Researcher: The target is the CRISPR-associated endoribonuclease Cas2.

Target sequence: MFVVMAYDINVKRVNKALKIGRRYLSWTQNSLFEGELTKAQLAKLKAELKKVIKEDEDSIVFYLVRRPQYMERQVMGKEKGELGLIL

Starting nanobody, numbered sequentially along the chain: QVQLQESGGGLVQAGGSLRLSCTYSGQTSSIAMVGWFRQAPGKERETVATIWMASGYTQYADAVKGRFTISRDNAKDTVYLEMNSLKPEDTAVYYCASLTFINPHTPYYNWGQGTQVTVSS

Here is the predicted structure of the unmutated complex.
């Protein structure tokens, strides 16, 4: 499945999180990663990131793009996004 | 802000081909994905094809797989939709749109004005 990971992580922790993200996904501009992952790879990525972030401060959003018309949104840590933007 | 302008629409015979262009401008480094969408009279807008700008990853609606190709030319800030083996059912207004993340948590779409494609039998 194609995965987009958007992040807002404190500078104290961001470099460690980026090193983890680069092992699974390609870093893009604007605090995004993207790439194809299996379900198992996504679960491993989430488990590694959970060990690094502070859930009451940091936020990571995963968009699962299984079909072009549909993005499933999953949040790790704080919800900071605006809901209601639909294709 | 991102602005998009479609071109290349028109009238074409069934079985024919057409290439649409979407030229984007403004804060273009923030664009994560560009997509083509279409809306026929009395129908909901539907996704046709998408391209993720960093990876080049593409996705297609089932109805257009094998007939349409989305591509990009980064030197011209343009995304194309090559439409082959056109059918009357492909008749619609075609829109391009960009997906940006204004902050990492909020996806935002910017839409073009649309271009009419009419496929006659």
């Amino acid at each position: 499945m194609f995965v987009v990971m958007a992040y807002d992580i404190n500078v104290k922790r961001v470099n460690k999180a980026l090193k983890i993200g680069r092992r699974y996904l390609s870093w893009t501009q604007n605090s995004l990663f993207e790439g194809e992952l299996t379900k198992a790879q996504l679960a491993k990525l989430k488990a590694e990131l959970k060990k690094v972030i502070k859930e009451d401060e940091d936020s990571i959003v995963f968009y699962l793009v299984r079909r072009p018309q549909y993005m499933e949104r999953q949040v790790m840590g704080k919800e900071k996004g605006e809901l209601g933007l639909i294709l | 802000q991102v602005q998009l302008q479609e071109s290349g629409g028109g009238l074409v015979q069934a079985g024919g081909s057409l290439r649409l262009s979407c030229t984007y401008s403004g804060q273009t480094s923030s664009i994560a994905m560009v997509g083509w969408f279409r809306q026929a009279p009395g129908k909901e807008r539907e996704t046709v094809a998408t391209i993720w700008m960093a990876s080049g990853y593409t996705q297609y609606a089932d109805a257009v797989k094998g007939r349409f190709t989305i591509s990009r030319d980064n030197a011209k800030d343009t995304v194309y939709l090559e439409m082959n083996s056109l059918k009357p059912e492909d008749t619609a207004v075609y829109y391009c749109a960009s997906l940006t993340f204004i902050n990492p948590h909020t996806p935002y779409y910017n839409w073009g004005q649309g271009t009419q494609v009419t496929v006659s039998s």

All structures and effects on binding here are computed estimates, and none has been tested by experiment.

What happens with Phe101Leu and Pro104Glu in the binder's CDR3?

Modeller: This candidate is predicted to bind more weakly than the starting design. Leu101 keeps phenylalanine's contacts with target Leu32 and Tyr63 and adds Val4. However, Pro104 rested against target Tyr7, whereas Glu104 only grazes Lys80 and Gly81, and binder His105 loses its packing against target Ser59 and Val61. The disturbed loop may be the cost, though neither replacement is isolated.

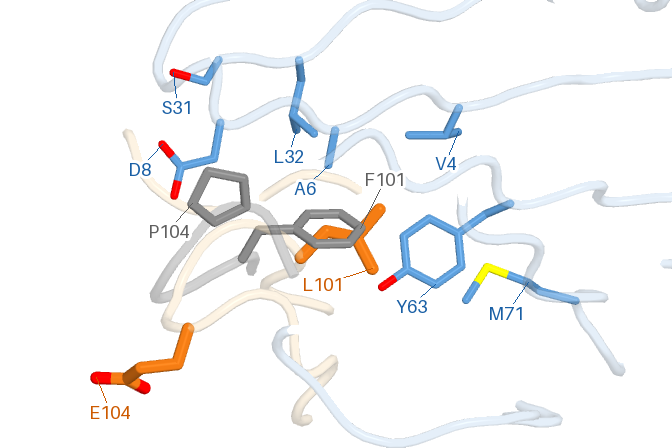
Phe101Leu and Pro104Glu near target Val4, Leu32 and Tyr63, with old side chains gray, new ones orange and target residues blue. In every panel, a dashed line is a polar contact in that particular model; only those that persist from model to model count as bonds in the text.

Researcher: And Gln59Arg, in CDR2?

Modeller: It is predicted to impair binding. Glutamine hydrogen-bonds to the backbone of target Val65 and lies against Pro68. Arginine gives up that bond and only brushes those residues and Arg66. A long, charged side chain seems poorly suited to this valine and proline surface.

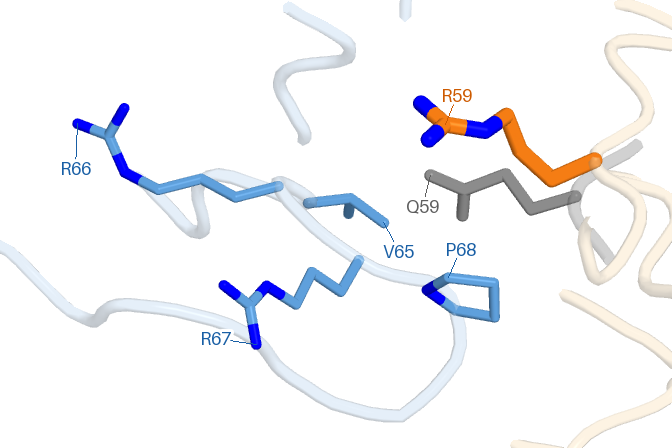
Gln59Arg beside target Val65, Arg66 and Pro68.

Researcher: What about Pro104Ile with His105Arg?

Modeller: The pair is predicted to bind more weakly. Ile104 retains target Tyr7 and adds Asp8 and Ser31. Arg105 keeps a backbone hydrogen bond to target Tyr63, but loses histidine's bond to Ser59 and its packing there and on Asp8, Val61 and Gly81. It ends up beside target Lys80, where repulsion between positive charges could contribute.

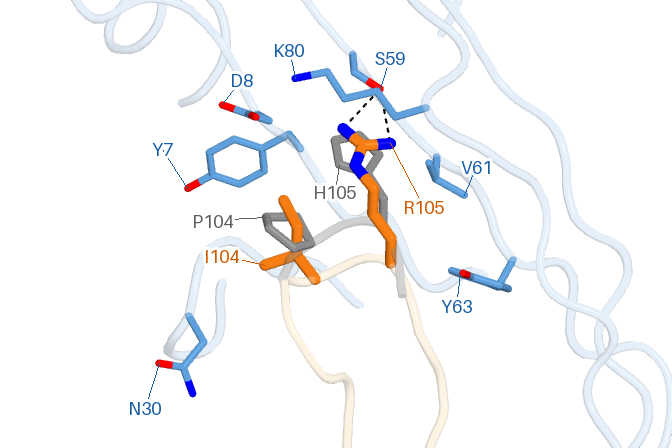
Pro104Ile and His105Arg near target Tyr7, Asp8, Ser59 and Lys80.

Researcher: How does Ser55Glu with His105Gln fare?

Modeller: Binding is predicted to be weaker. In CDR2, Glu55 keeps serine's contacts with target Glu34, adds packing against Phe2 and hydrogen-bonds to Ser26. Gln105 still reaches target Ser59 and Val61, but loses Asp8, Gly81 and the backbone bond to Tyr63. Those losses may outweigh the gains.

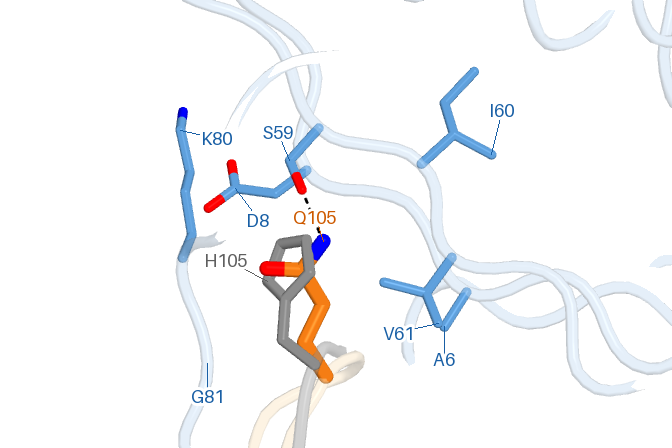
His105Gln among target Asp8, Ser59, Val61 and Gly81.

Researcher: What does Pro104Arg do alone?

Modeller: It is predicted to impair binding. Arginine trades proline's contact with target Tyr7 for contacts with Ser31 and Asp8, including a salt bridge to the aspartate. Apparently pairing the charges does not repay the loss of a compact, nonpolar side chain.

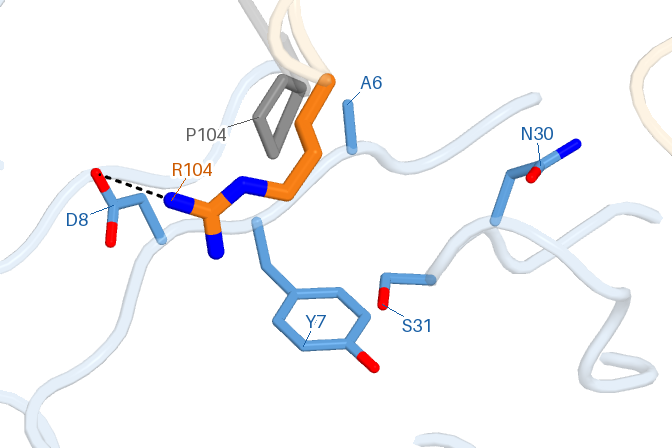
Pro104Arg near target Tyr7, Asp8 and Ser31.

Researcher: And Ser29Phe with Tyr57Glu?

Modeller: That candidate is predicted to bind much more weakly. Position 29, in CDR1, keeps its backbone hydrogen bond to target Asn30. In CDR2, Tyr57 lay against target Phe2 and Glu36; glutamate still touches Phe2 but brings a negative charge close to Glu36. Binder Gln59 also loses its bond to target Val65. Repulsion and the missing ring are plausible causes.

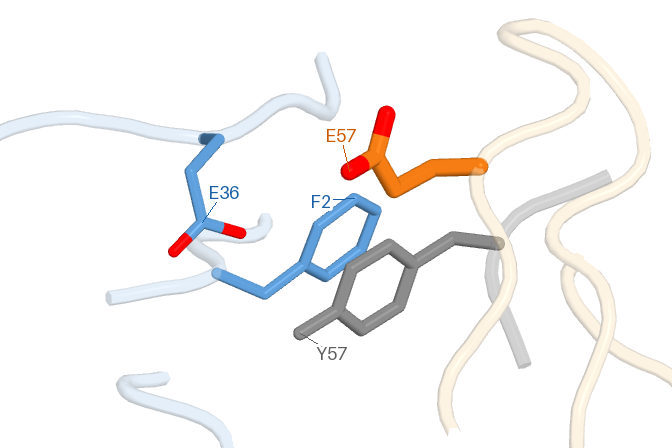
Tyr57Glu beside target Phe2 and Glu36.

Researcher: What comes of Ser55Gly with Phe101His?

Modeller: These are predicted to impair binding severely. Ser55 contacted target Glu34, and Phe101 covered Leu32 and Tyr63. Glycine adds flexibility and histidine brings polarity to a hydrophobic patch, but the candidate has no reliable modelled placement, so contacts cannot explain the result.

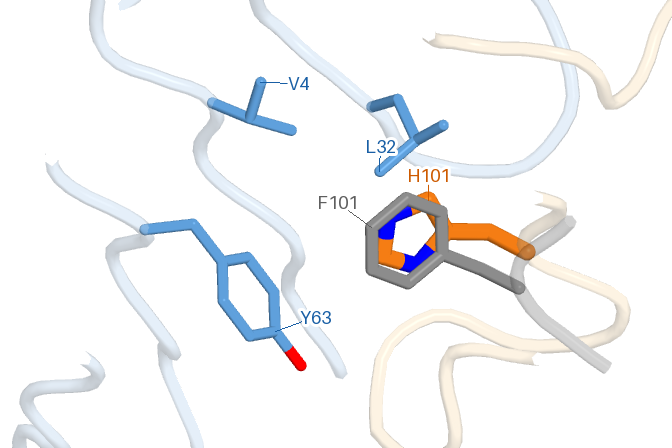
Phe101His with target Val4, Leu32 and Tyr63.

Researcher: How about Thr50Arg with Pro104Ile?

Modeller: This candidate is predicted to bind more tightly and becomes the working design. In CDR2, Thr50 hardly reached target Pro68, while the longer arginine hydrogen-bonds to its backbone. Ile104 extends beyond target Tyr7 to Ala6, Asp8, Ser59 and Val61, and makes a backbone bond to Tyr63. Its branched hydrocarbon appears to fill this site well. Still, the same isoleucine was in a weaker candidate alongside Arg105, so context matters and neither replacement gets sole credit.

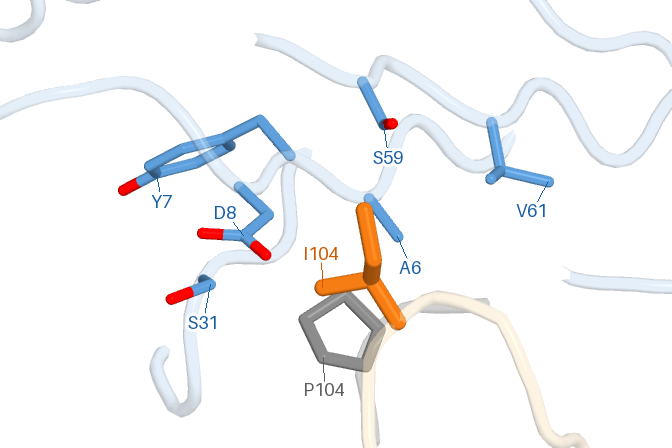
Pro104Ile among target Ala6, Tyr7, Asp8, Ser59 and Val61.

Researcher: What does Gln59Leu do on that background?

Modeller: It is predicted to improve binding, and it is carried forward. In the working design, Gln59 has already lost its hydrogen bond and simply rests on target Val65. Leucine covers both Val65 and Pro68, suggesting that this patch prefers a nonpolar partner, consistent with the arginine result. Elsewhere, binder Leu99 and Tyr109 gain packing against target Met71 and Leu87, respectively, although Thr47 and Tyr57 of the binder lose hydrogen bonds.

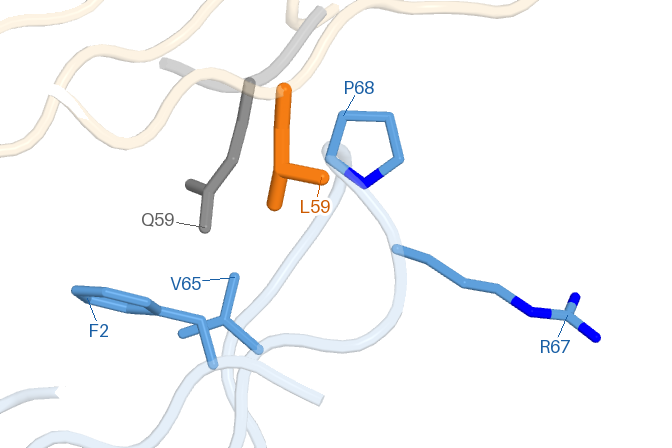
Gln59Leu beside target Val65 and Pro68.

Researcher: And Tyr57Phe with His105Tyr?

Modeller: Predicted binding is far weaker. Tyr57 sat against target Phe2 and Glu36, while His105 had shifted to bond with Asp8 and Arg73 and lie against Lys80. The larger tyrosine might not fit there, but the candidate's position on the target is too uncertain to tell.

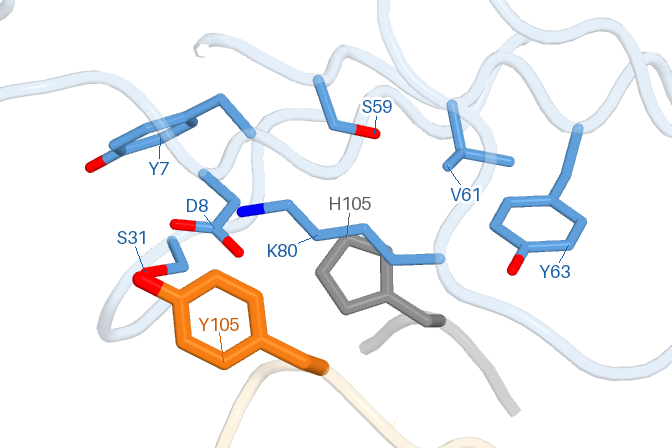
His105Tyr overlaid on the working design's pose, near target Asp8, Tyr63 and Lys80.

Researcher: What about Ala32Thr with Ser55Val?

Modeller: Together they are predicted to improve binding, and both join the working design. Thr32, in CDR1, skims target Gln29 and Leu32 as alanine did, and now also Glu34. Val55 gives up serine's hydrogen bonds to target Glu34 but stays against Phe2, whose ring may favor a nonpolar neighbor. Binder Ile104 also gains packing against target Ser59 and Val61. The separate contributions are unresolved.

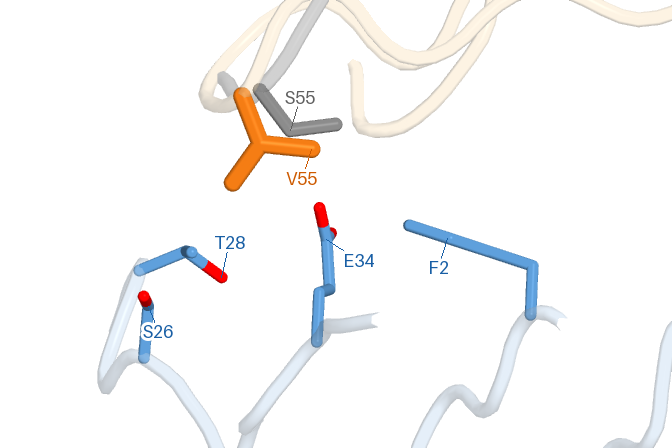
Ser55Val near target Phe2 and Glu34.

Researcher: How does Phe101Ile compare?

Modeller: It is predicted to bind about as tightly, so the working design keeps phenylalanine. The ring spans target Val4, Leu32 and Tyr63, whereas isoleucine reaches only Tyr63. Binder Thr47 gains a hydrogen bond to the backbone of target Gln69, which might compensate. An aromatic ring seems dispensable here.

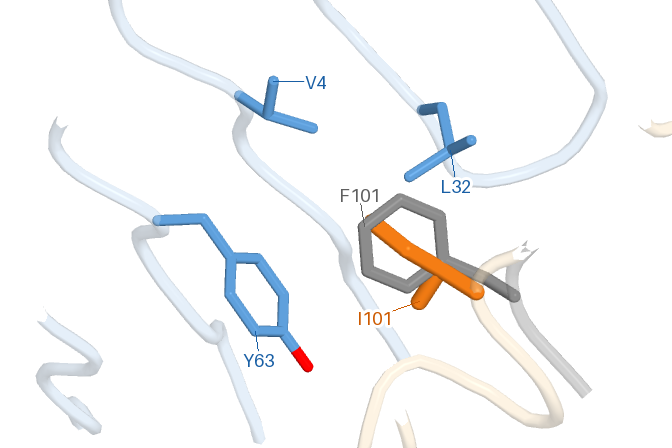
Phe101Ile beside target Val4, Leu32 and Tyr63.

Researcher: And Phe101Pro with His105Ser?

Modeller: This combination is predicted to bind far more weakly. It removes the ring covering target Val4, Leu32 and Tyr63, and the histidine lying against Lys80. Proline could distort CDR3 and serine offers little packing surface, but with no dependable model of the complex, these remain guesses.

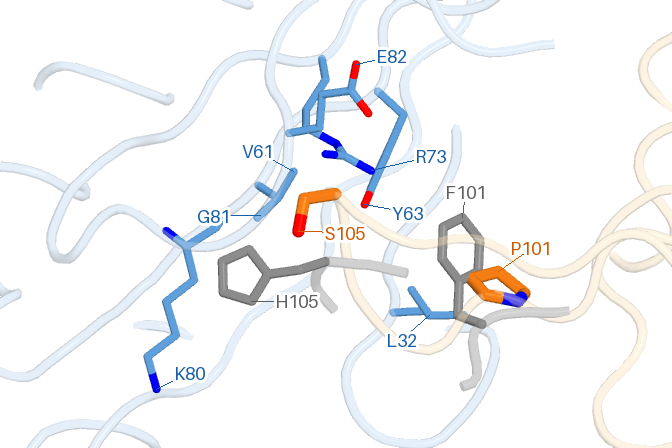
Phe101Pro and His105Ser overlaid on the working design's pose, near target Leu32, Tyr63, Arg73 and Lys80.

Researcher: What happens with Thr32Asn and Tyr57Phe?

Modeller: They are predicted to impair binding. Asn32 stays at the fringe, losing threonine's faint contact with target Gln29. Phe57 lacks the hydroxyl but sits against target Phe2 and Glu36 just as tyrosine does. Such small contact changes leave the result unexplained.

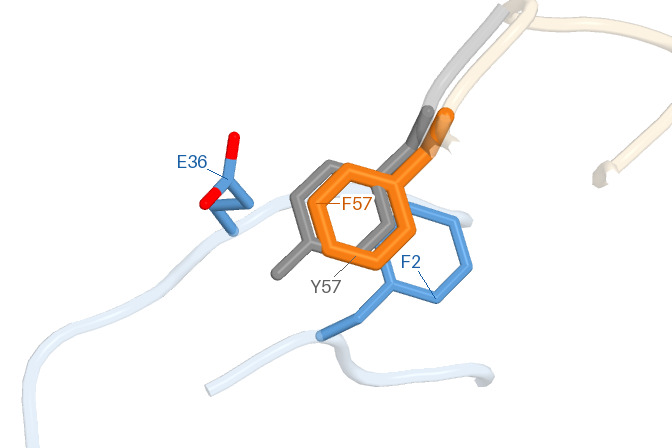
Tyr57Phe against target Phe2 and Glu36.

Researcher: And Tyr109Leu, in CDR3?

Modeller: That replacement is predicted to weaken binding. Tyrosine both packs against Leu87, the target's last residue, and hydrogen-bonds to its backbone. Leucine keeps only the packing, and the binder's framework residues Phe37 and Trp111 lose touch with Leu87. Tyrosine probably helps hold the target's tail against the framework.

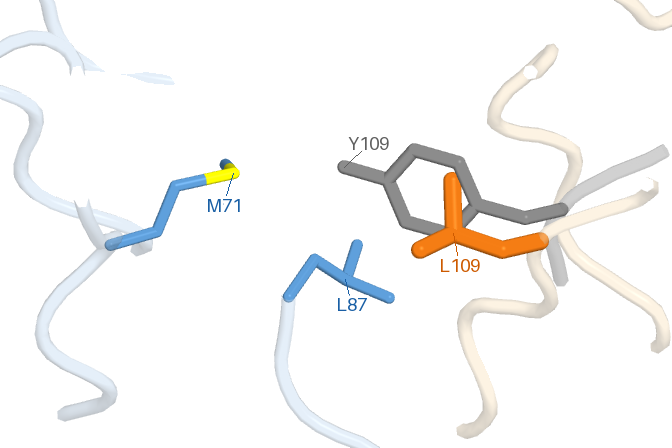
Tyr109Leu near target Met71 and Leu87.

Researcher: How about Tyr57Arg with Ile104Leu?

Modeller: The candidate is predicted to bind much more weakly. Tyr57 covered target Phe2 and Glu36, and Ile104 filled the site around Ala6, Tyr7 and Val61. Arginine could in principle pair with Glu36, and leucine differs from isoleucine only in branching, yet no trustworthy placement emerges to show which change is costly.

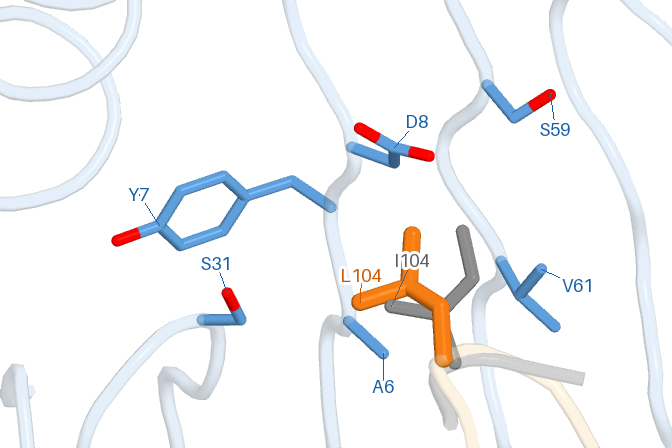
Ile104Leu overlaid on the working design's pose, among target Ala6, Tyr7, Ser59 and Val61.

Researcher: What about Tyr57Phe with Leu99Phe?

Modeller: Weaker binding is predicted. Phe57 again preserves the contacts with target Phe2 and Glu36. In CDR3, Phe99 keeps leucine's contact with target Met71 and adds Tyr63 and Ile86, but binder Pro107 loses Ile86, so the ring may just displace a neighbor. Every Phe57 candidate so far is predicted to be weaker, hinting that the hydroxyl matters, though each carries another replacement.

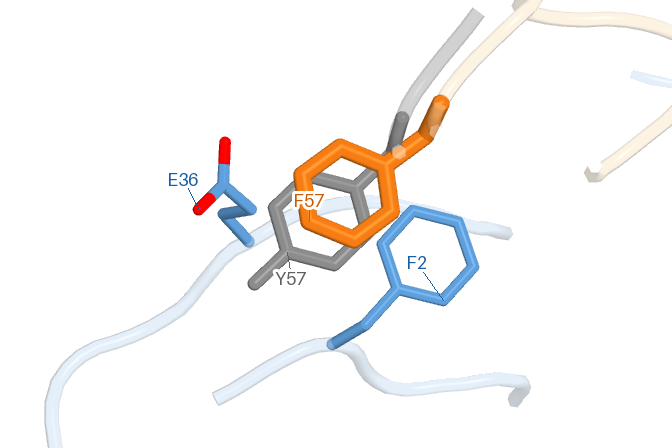
Tyr57Phe with target Phe2 and Glu36.

Researcher: And Ser30Gly with Ile104Gly?

Modeller: These are predicted to impair binding. In CDR1, Gly30 loses serine's backbone hydrogen bond to target Gln29. Gly104 abandons isoleucine's packing and its backbone bond to target Tyr63, merely grazing Lys80, and binder His105 no longer packs against that lysine. An emptied site and floppier loops are likely contributors.

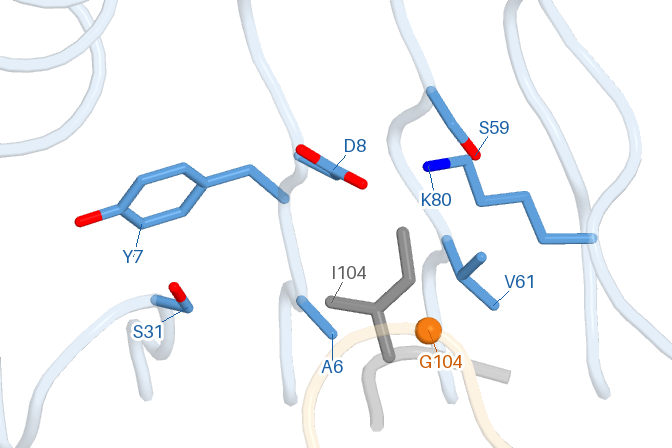
Ile104Gly near target Ala6, Tyr7, Val61 and Lys80.

Researcher: Which design comes out best overall?

Modeller: It is the working design carrying Ala32Thr, Thr50Arg, Ser55Val, Gln59Leu and Pro104Ile. It is predicted to bind far more tightly than the start, with a confidently modelled interface.

Final sequence: QVQLQESGGGLVQAGGSLRLSCTYSGQTSSITMVGWFRQAPGKERETVARIWMAVGYTLYADAVKGRFTISRDNAKDTVYLEMNSLKPEDTAVYYCASLTFINIHTPYYNWGQGTQVTVSS

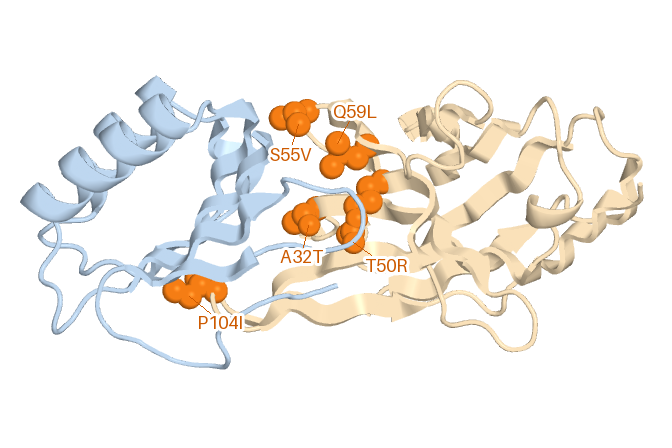
The final complex, with the target pale blue, the binder pale orange and side chains that differ from the start as orange spheres.

Researcher: What does this target want from a binder?

Modeller: The predictions favor nonpolar coverage of its strands, supported by hydrogen bonds to its backbone. In CDR2, that means Trp52, Val55 and Tyr57 around target Phe2, leucine at 59 over target Val65 and Pro68, and arginine at 50 reaching the backbone of target Pro68 and Gln69.

In CDR3, they favor a sizeable hydrophobic residue at 101 against target Tyr63, with phenylalanine or isoleucine serving, and isoleucine at 104 beside target Ala6, Tyr7 and Val61. Histidine is preferred at 105, by target Lys80, and tyrosine at 109 to hold target Leu87.

They disfavor arginine at binder positions 59 and 104, and leucine at 109. Evidence from paired replacements, which is less certain, also argues against charged residues at 57, glutamate or glycine at 104, histidine or proline at 101, and replacing His105.